A minibinder on the surface of a bacterial four helix bundle protein

The surface that the binder covered was a largely helical patch of a bacterial four helix bundle protein. Aliphatic and aromatic side chains from separate stretches of the target chain lay together there, with charged groups among them. The binder was a helical miniprotein of 73 residues. All structures and outcomes described here were predicted by a model, and none was checked by experiment.

Target sequence: MESKKYRHPQIFADVLVLYKQYFQAHSNLPKLFRVTIGSEILSELSSLMRLITLANFKKENSEDWKEAISCLKDIRSRVELLKSYFFVAWEMKLISHGFYADVSNRIESISKQAARWEAWIRKQLTNNKHRS

Starting binder sequence: MQALFDFVAQLSDEERKKLVVKVIKKVYGKELAEEAKEYIEENGIDPTLILIFFILSGKLEEALNNPDDDDDQ

Here is the predicted structure of the unmutated complex.
């Protein structure tokens, strides 16, 4: 079962759990909100999974590391936007307090993982320059 | 820096509701806009929250930059 992704980083697994969790709630939204805020939430979650996958493949050389940093900046920006979308959805009473608490905790973990991953790459890029 | 938030804050509730419907019409189409108008009224939806979403998603700026909507209310 190579599709289990033993090579996917923990951050990808956390985003996938968040995607599955939200997808179940999405079908219960009124049409107006499924088409608007719900569609944007799904789009951001899909973008996060795509960007994480791309960044994970960019680890062979310093050019790859620069591309991975670009992906991670985008990831971190989209994580912040996703936090705001869930906050607004909660304020509109589209999701329960318990659901909001759960997704907020997971999003915070995803945010910290992205920041640590970017910092690690930046350190590698700096160290690689000094060795040449 | 916060110009769109300030703009929305100065509107009345009725003006915010009309703006929500206008943005939906420009971005998502006339059919959804008509449905949204009724849904917002029937369910007492706070139009300010929808406008905050439109600011965050860039949809408010998109709609305002396309003013060629001959809307008579």

At the start, binder Y28, L32, A36 and Y39, from the second and third helices, lay along the target stretch from P30 to T36. Binder I45, in a loop, and I50 both touched target F33. From the binder's fourth helix, L49 met target E91 and M92, F53 met target T36, I37, E40 and Y85, and S57 also reached that tyrosine. Salt bridges joined binder E35 to target K31 and binder K59 to target E40. Each mutant was made from, and compared with, the working design, meaning the best design up to that point. Substitutions always refer to the binder.

1. V27F+I45L scored above the starting design. In the loop, L45 kept the isoleucine's contact with target F33 and also reached target M92, perhaps because leucine branches farther from the backbone. Binder Y39 gained target L32 and binder L56 gained target Y85, while binder I50 lost target F33. Position 27 had no lasting target contact as either residue. Better nonpolar packing was a plausible cause, although the substitutions were not tested apart. Both were carried forward.

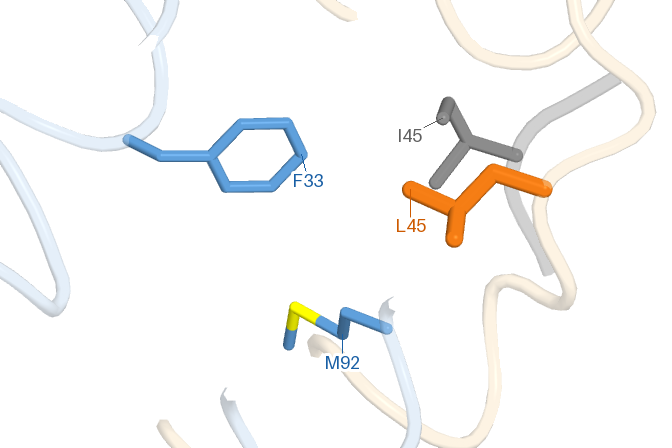
Binder I45L beside target F33 and M92, with the old side chain in gray, the new one in orange and target residues in blue. Each close-up shows one of several predicted models, with close polar atoms joined by dashes; the text counts only contacts that most of the models share.

2. F7Y+L32V+E34D was much less likely to bind than the working design, by the model. Binder L32 had rested against target L32 and V35, but the shorter valine reached only V35, and binder Y28 lost its own contact with that residue. Positions 7 and 34 had no consistent contact with the target before or after. The thinner hydrophobic packing around position 32 was the most visible explanation.

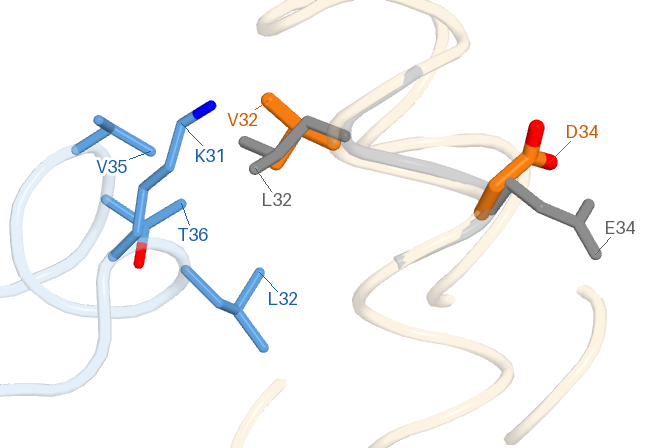
Binder L32V and E34D, shown with target K31, L32, V35 and T36.

3. E35Q+I52T scored about level with the working design, which was retained. Neutral glutamine gave up the salt bridge to target K31 and only grazed that lysine. In the fourth helix, T52 settled against target V88, which the isoleucine had hardly reached, while binder Y39 lost target P30. Either these changes offset one another or none mattered much. Exposed salt bridges often contribute little because water competes for both charges.

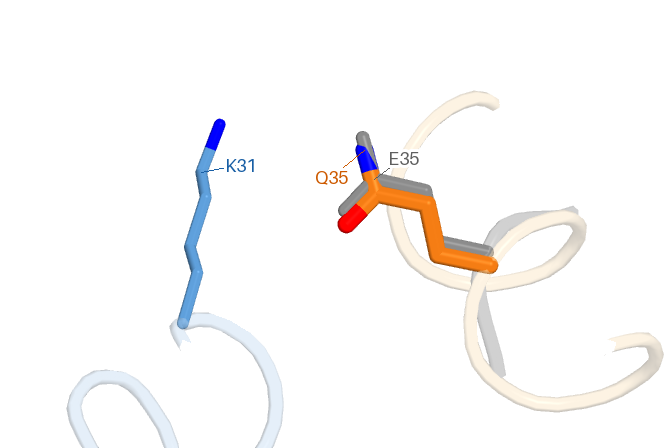
Binder E35Q and target K31.

4. K22R+L32V+E35Q fell far below the working design. Valine at position 32 again kept target V35 and lost target L32. Q35 made no salt bridge, position 22 remained without a regular target partner, and binder S57 gained a contact with target Y85. Since E35Q had been tolerated in mutant 3 and L32V was shared with mutant 2, the shortened side chain at position 32 was the likeliest cause.

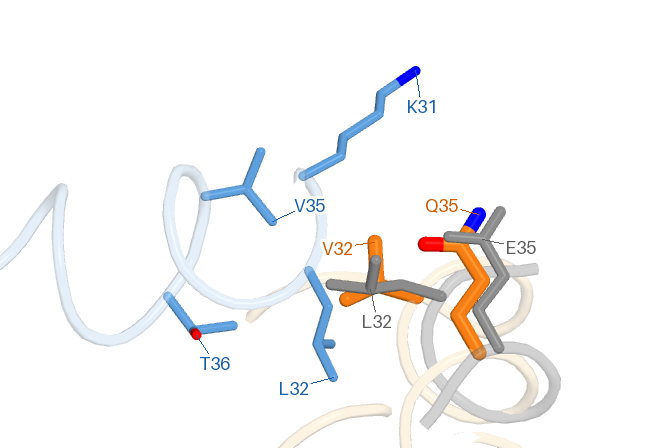
Binder L32V and E35Q near target K31, L32, V35 and T36.

5. With I52T+F54L, the model judged the binder more likely to bind. T52 again lay against target V88, a nonpolar neighbor suited to threonine's methyl group, and binder I50 recovered its contact with target F33. Neither residue at position 54 engaged the target steadily. Because I52T had brought no net gain alongside E35Q, F54L may have helped indirectly, through the binder's own packing. The pair entered the working design.

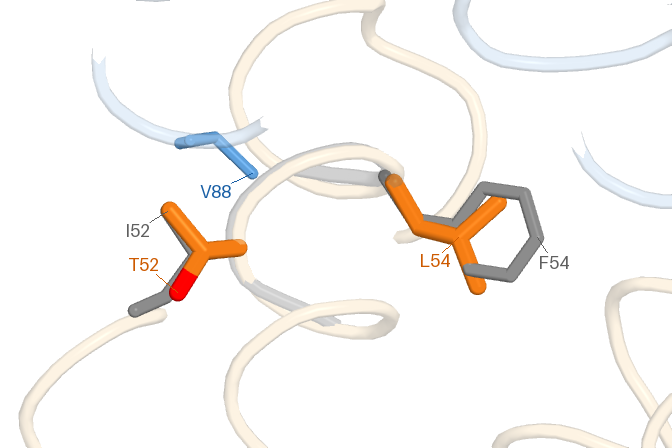
Binder I52T and F54L, with target V88.

6. Y28H+F53N scored far below the working design. The ring of F53 had spanned target T36, I37, E40 and Y85, whereas the small, polar asparagine touched only I37. Histidine at position 28 held target V35 but lost T36. Binder S57 gained a backbone hydrogen bond to target Y85, which evidently did not make up for the lost packing. Both substitutions reduced aromatic surface, and their shares could not be separated.

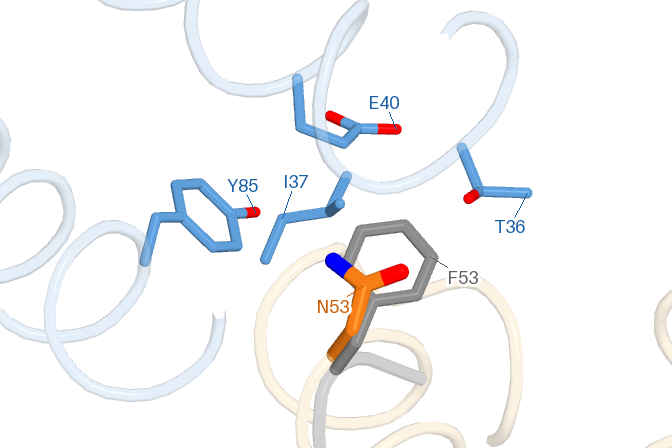
Binder F53N among target T36, I37, E40 and Y85.

7. By the model, L45R+L49Y+L56A made binding much less likely. Charged arginine in the loop gave up the leucine's contacts with target F33 and M92. Alanine at position 56 merely brushed target L81 and Y85, where leucine had covered both of them and S84. Y49 kept target E91 and M92 and added a hydrogen bond to E91. The removal of two packing leucines probably outweighed that bond, although the tyrosine might have carried a cost too.

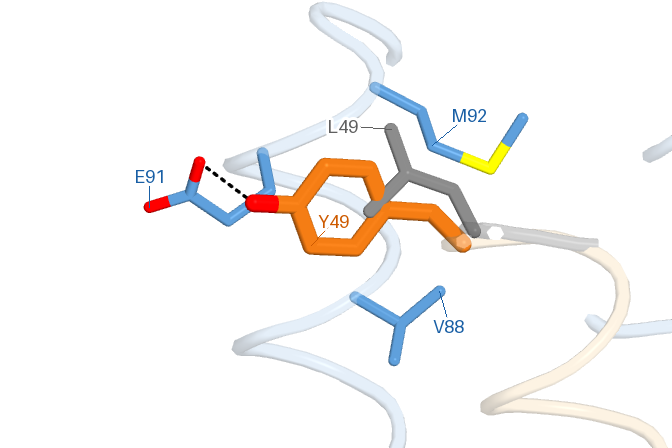
Binder L49Y with target V88, E91 and M92.

8. L45F+L56A also ranked well below the working design, by a wide margin. This time position 45 remained hydrophobic and kept target F33 and M92, and binder E31 gained a salt bridge to target K31. The clear loss was at position 56, where alanine again fell short of the target surface formed by L81, S84 and Y85. Together with mutant 7, this suggested that the site needed more than a methyl group.

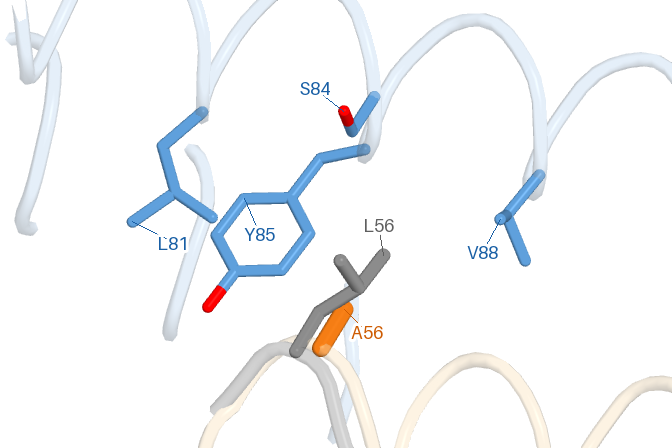
Binder L56A opposite target L81, S84, Y85 and V88.

9. E31Q+L32F+F53W was predicted to be much less likely to bind. F32 kept target L32 and V35 and added T36, while W53 touched the same target residues as the phenylalanine had. The losses looked small: position 31 gave up a faint contact with target K31, and binder I50 left target F33. The contacts did not explain so large a drop, though the bulkier rings may have fitted poorly.

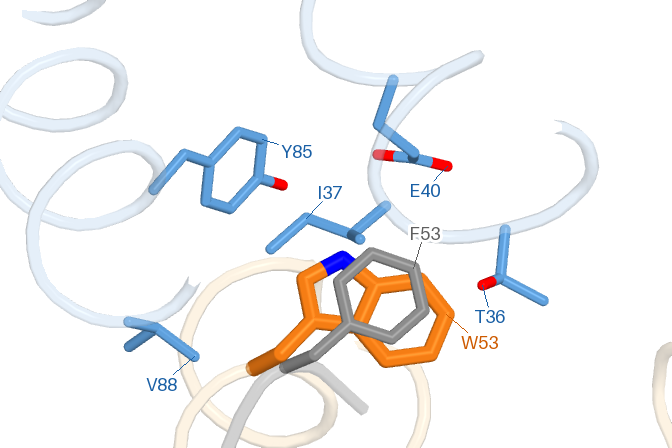
Binder F53W with target T36, I37, E40, Y85 and V88.

10. Y39M+I50F left the score essentially unchanged, and neither substitution was kept. In the fourth helix, F50 extended beyond target F33 to L32, T36 and M92. In the third, M39 kept target F33 but lost target L32, and binder L32 picked up target K31. One ring may have compensated for the removal of the other, which would mean that this nonpolar patch could be covered in more than one way.

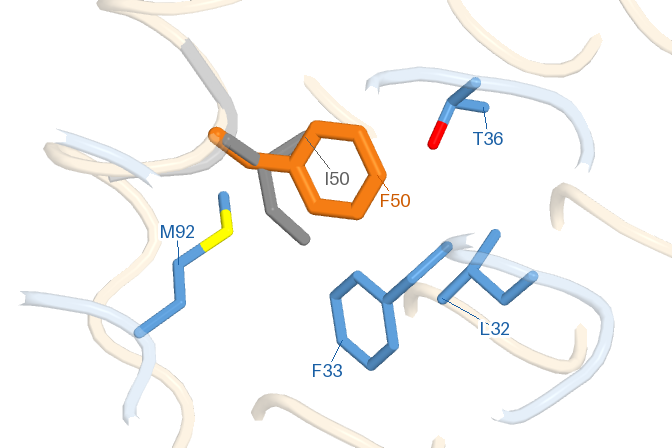
Binder I50F beside target L32, F33, T36 and M92.

11. L49P+F53H scored far lower than the working design. P49 kept target M92 but lost E91, and H53 kept target T36 and I37 but lost E40 and Y85. Binder L45 also came away from target F33. Histidine is smaller and more polar than phenylalanine, and proline lacks the backbone NH used in helical hydrogen bonds, so both poorer coverage and a disturbed fourth helix were possible causes.

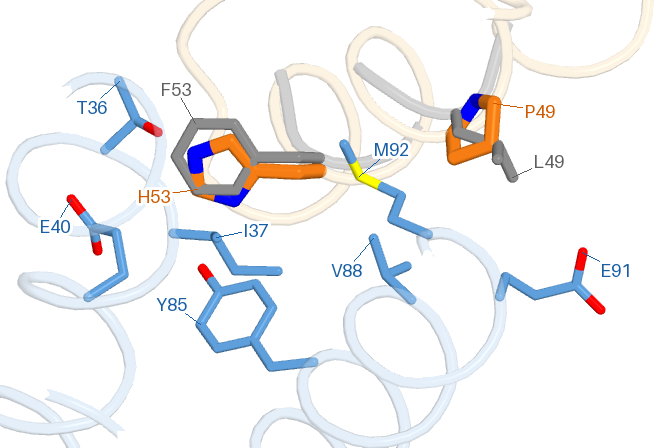
Binder F53H and L49P, with target T36, I37, E40, Y85, V88, E91 and M92.

12. V20A+E35Q+E61V was more likely to bind, according to the model. By this stage binder E35 only skimmed target K31 and L32, so it had no salt bridge to lose. Its replacement formed a hydrogen bond to the backbone of target L32, a role suited to an amide. Binder E31 now paired with target K31, which binder L32 also touched, while binder I50 lost target F33. Positions 20 and 61 had no stable target contact. The polar rearrangement may have helped, but E35Q had not formed this bond in mutants 3 or 4 and could not be given sole credit. All three substitutions were carried forward.

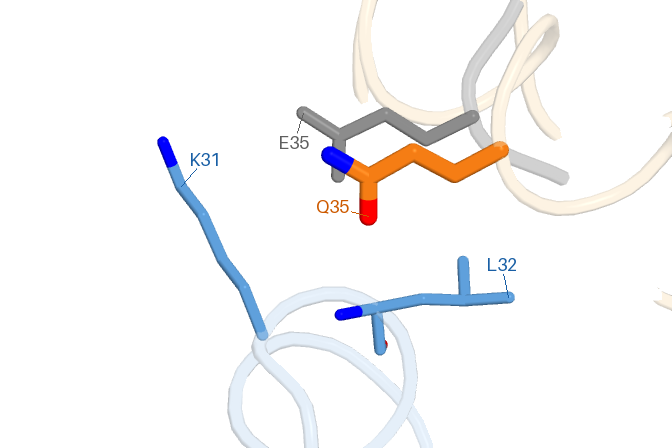
Binder E35Q next to target K31 and L32.

13. Y28H+F53Q scored below the new working design. H28 preserved the contacts with target V35 and T36, but Q53 reached only target T36 and I37, leaving E40 and Y85. Binder S57 gained a backbone hydrogen bond to target Y85, while binder E31, L32 and T52 lost target K31, V35 and V88, respectively. The drop was milder than in mutant 6, possibly because glutamine is longer than asparagine, although the parent designs also differed.

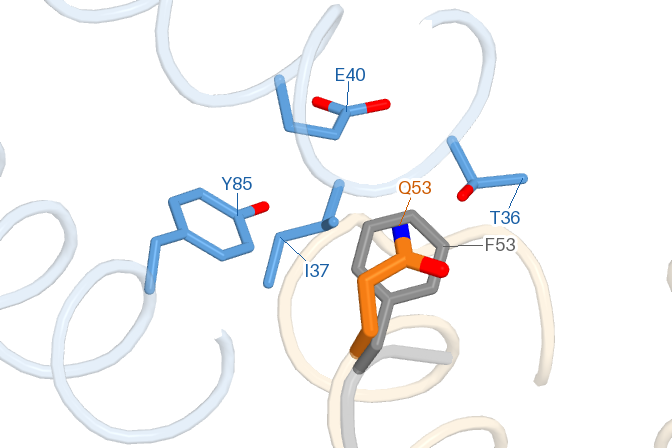
Binder F53Q among target T36, I37, E40 and Y85.

14. The model rated I24A+L56Y less likely to bind. Y56 retained target L81, S84 and Y85 and added V88, while A24 lost the isoleucine's marginal contact with target T36. Farther away, binder Y28 lost target V35, and binder E31 and L32 both lost target K31. The larger ring may have shifted the binder, or alanine may have loosened the support for its second helix.

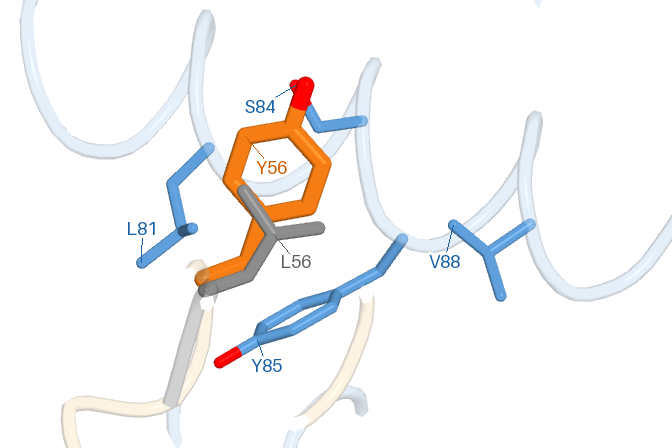
Binder L56Y against target L81, S84, Y85 and V88.

15. Y28E+Q35V fell far below the working design, and the model could not place the binder with confidence. Y28 had covered target V35 and T36, a surface poorly suited to a carboxylate, and valine could not reproduce the side-chain hydrogen bond from Q35 to the backbone of target L32. With no reliable structure, these explanations rested only on the old contacts.

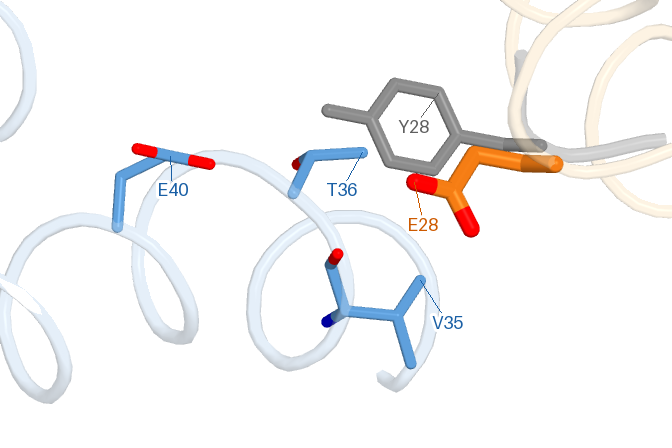
Binder Y28E with target V35, T36 and E40.

16. For L49Y+L56V, the predicted likelihood of binding was much lower. Y49 again touched target E91 and M92 and formed a hydrogen bond to E91. V56 still met target L81, S84 and Y85, and binder S57 gained Y85, so the contacts gave no clear reason for the decline. Valine is shorter than leucine and less favorable in a helix, but L49Y, shared with mutant 7, was also suspect.

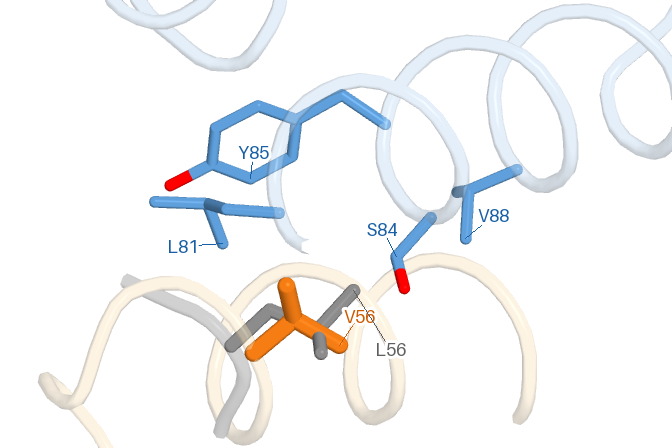
Binder L56V facing target L81, S84, Y85 and V88.

17. Q35F+F53P scored far below the working design and yielded no trustworthy arrangement of the complex. Phenylalanine could not supply the hydrogen bond that Q35 had made to the target backbone. Proline removed the ring that had covered target T36, I37, E40 and Y85, and probably distorted the fourth helix as well.

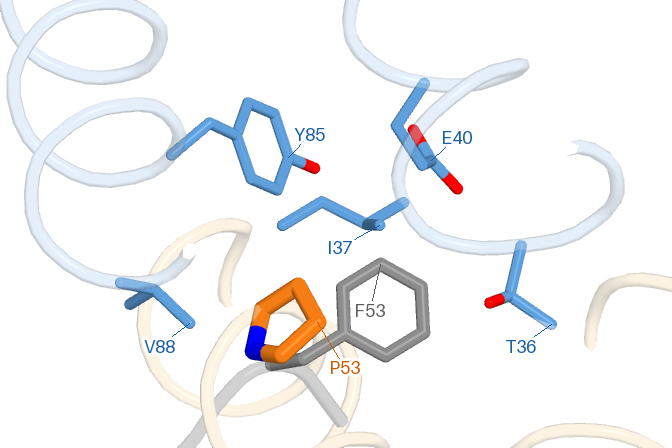
Binder F53P with target T36, I37, E40, Y85 and V88.

18. Q35D+A36W+F53T was far less likely to bind, by the model. D35 lost touch with the target, but W36 took over the hydrogen bond to the backbone of target L32 and extended the alanine's packing from that residue to F33 and T36. T53 retained only target I37. Binder I50 gained target M92 and binder S57 a backbone hydrogen bond to target Y85, whereas binder E31 and L32 lost target K31 and binder L45 lost target F33. The new contacts apparently could not offset the losses, most conspicuously those at position 53.

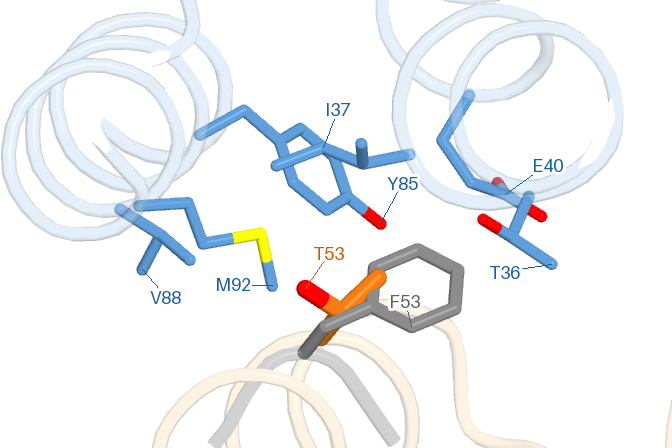
Binder F53T near target T36, I37, E40, Y85, V88 and M92.

19. L32K+F53I ranked far below the working design. K32 kept target K31, L32 and V35, but placed a positive charge near the target lysine, whose salt bridge with binder E31 disappeared. I53 kept target I37 and exchanged T36, E40 and Y85 for V88 and M92. Binder Q35 gained packing with target L32, and binder S57 gained a backbone hydrogen bond to target Y85. Charge repulsion may have contributed, as may the inability of a branched aliphatic group to stand in for a flat ring.

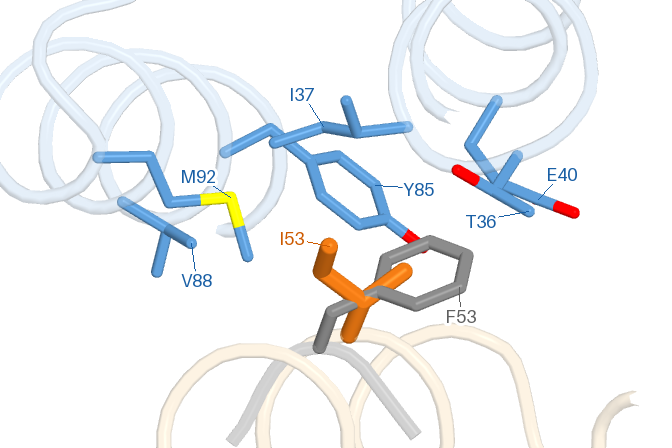
Binder F53I with target T36, I37, E40, Y85, V88 and M92.

The best design overall was mutant 12, which carried V20A, V27F, I45L, I52T, F54L, E35Q and E61V. It scored far above the starting design, and its interface was predicted with confidence.

Final binder sequence: MQALFDFVAQLSDEERKKLAVKVIKKFYGKELAEQAKEYIEENGLDPTLILTFLILSGKLVEALNNPDDDDDQ

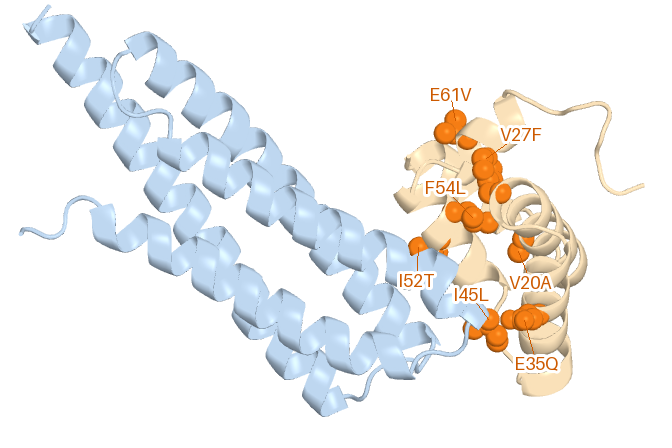
The whole final complex, with the target in pale blue, the binder in pale orange and the side chains that differ from the start as orange spheres.

For this target, the predictions favored a closely fitted, mostly hydrophobic binder face. Phenylalanine at binder position 53 spanned target T36, I37, E40 and Y85, and every mutant that replaced it scored lower, though always with other substitutions present. Leucine was favored at binder position 32, against target L32 and V35; at 45, against target F33 and M92; at 49, against target E91 and M92; and at 56, against target L81, S84 and Y85. Binder Y28 covered target V35 and T36, binder T52 met target V88, and binder Y39 covered target P30, L32 and F33, with some apparent latitude at positions 39 and 50.

Around this packing, the favored design had an amide at position 35 bonded to the target backbone, an acid at 31 paired with target K31, and a base at 59 paired with target E40. The predictions argued against shortening the leucines at 32 and 56, putting charges on the packing positions 28, 32 and 45, and placing proline in the fourth helix. Larger rings and extra hydrogen bonds were no guarantee of a higher score, and neither rescued a mutant that had lost the packing at position 53 or 56.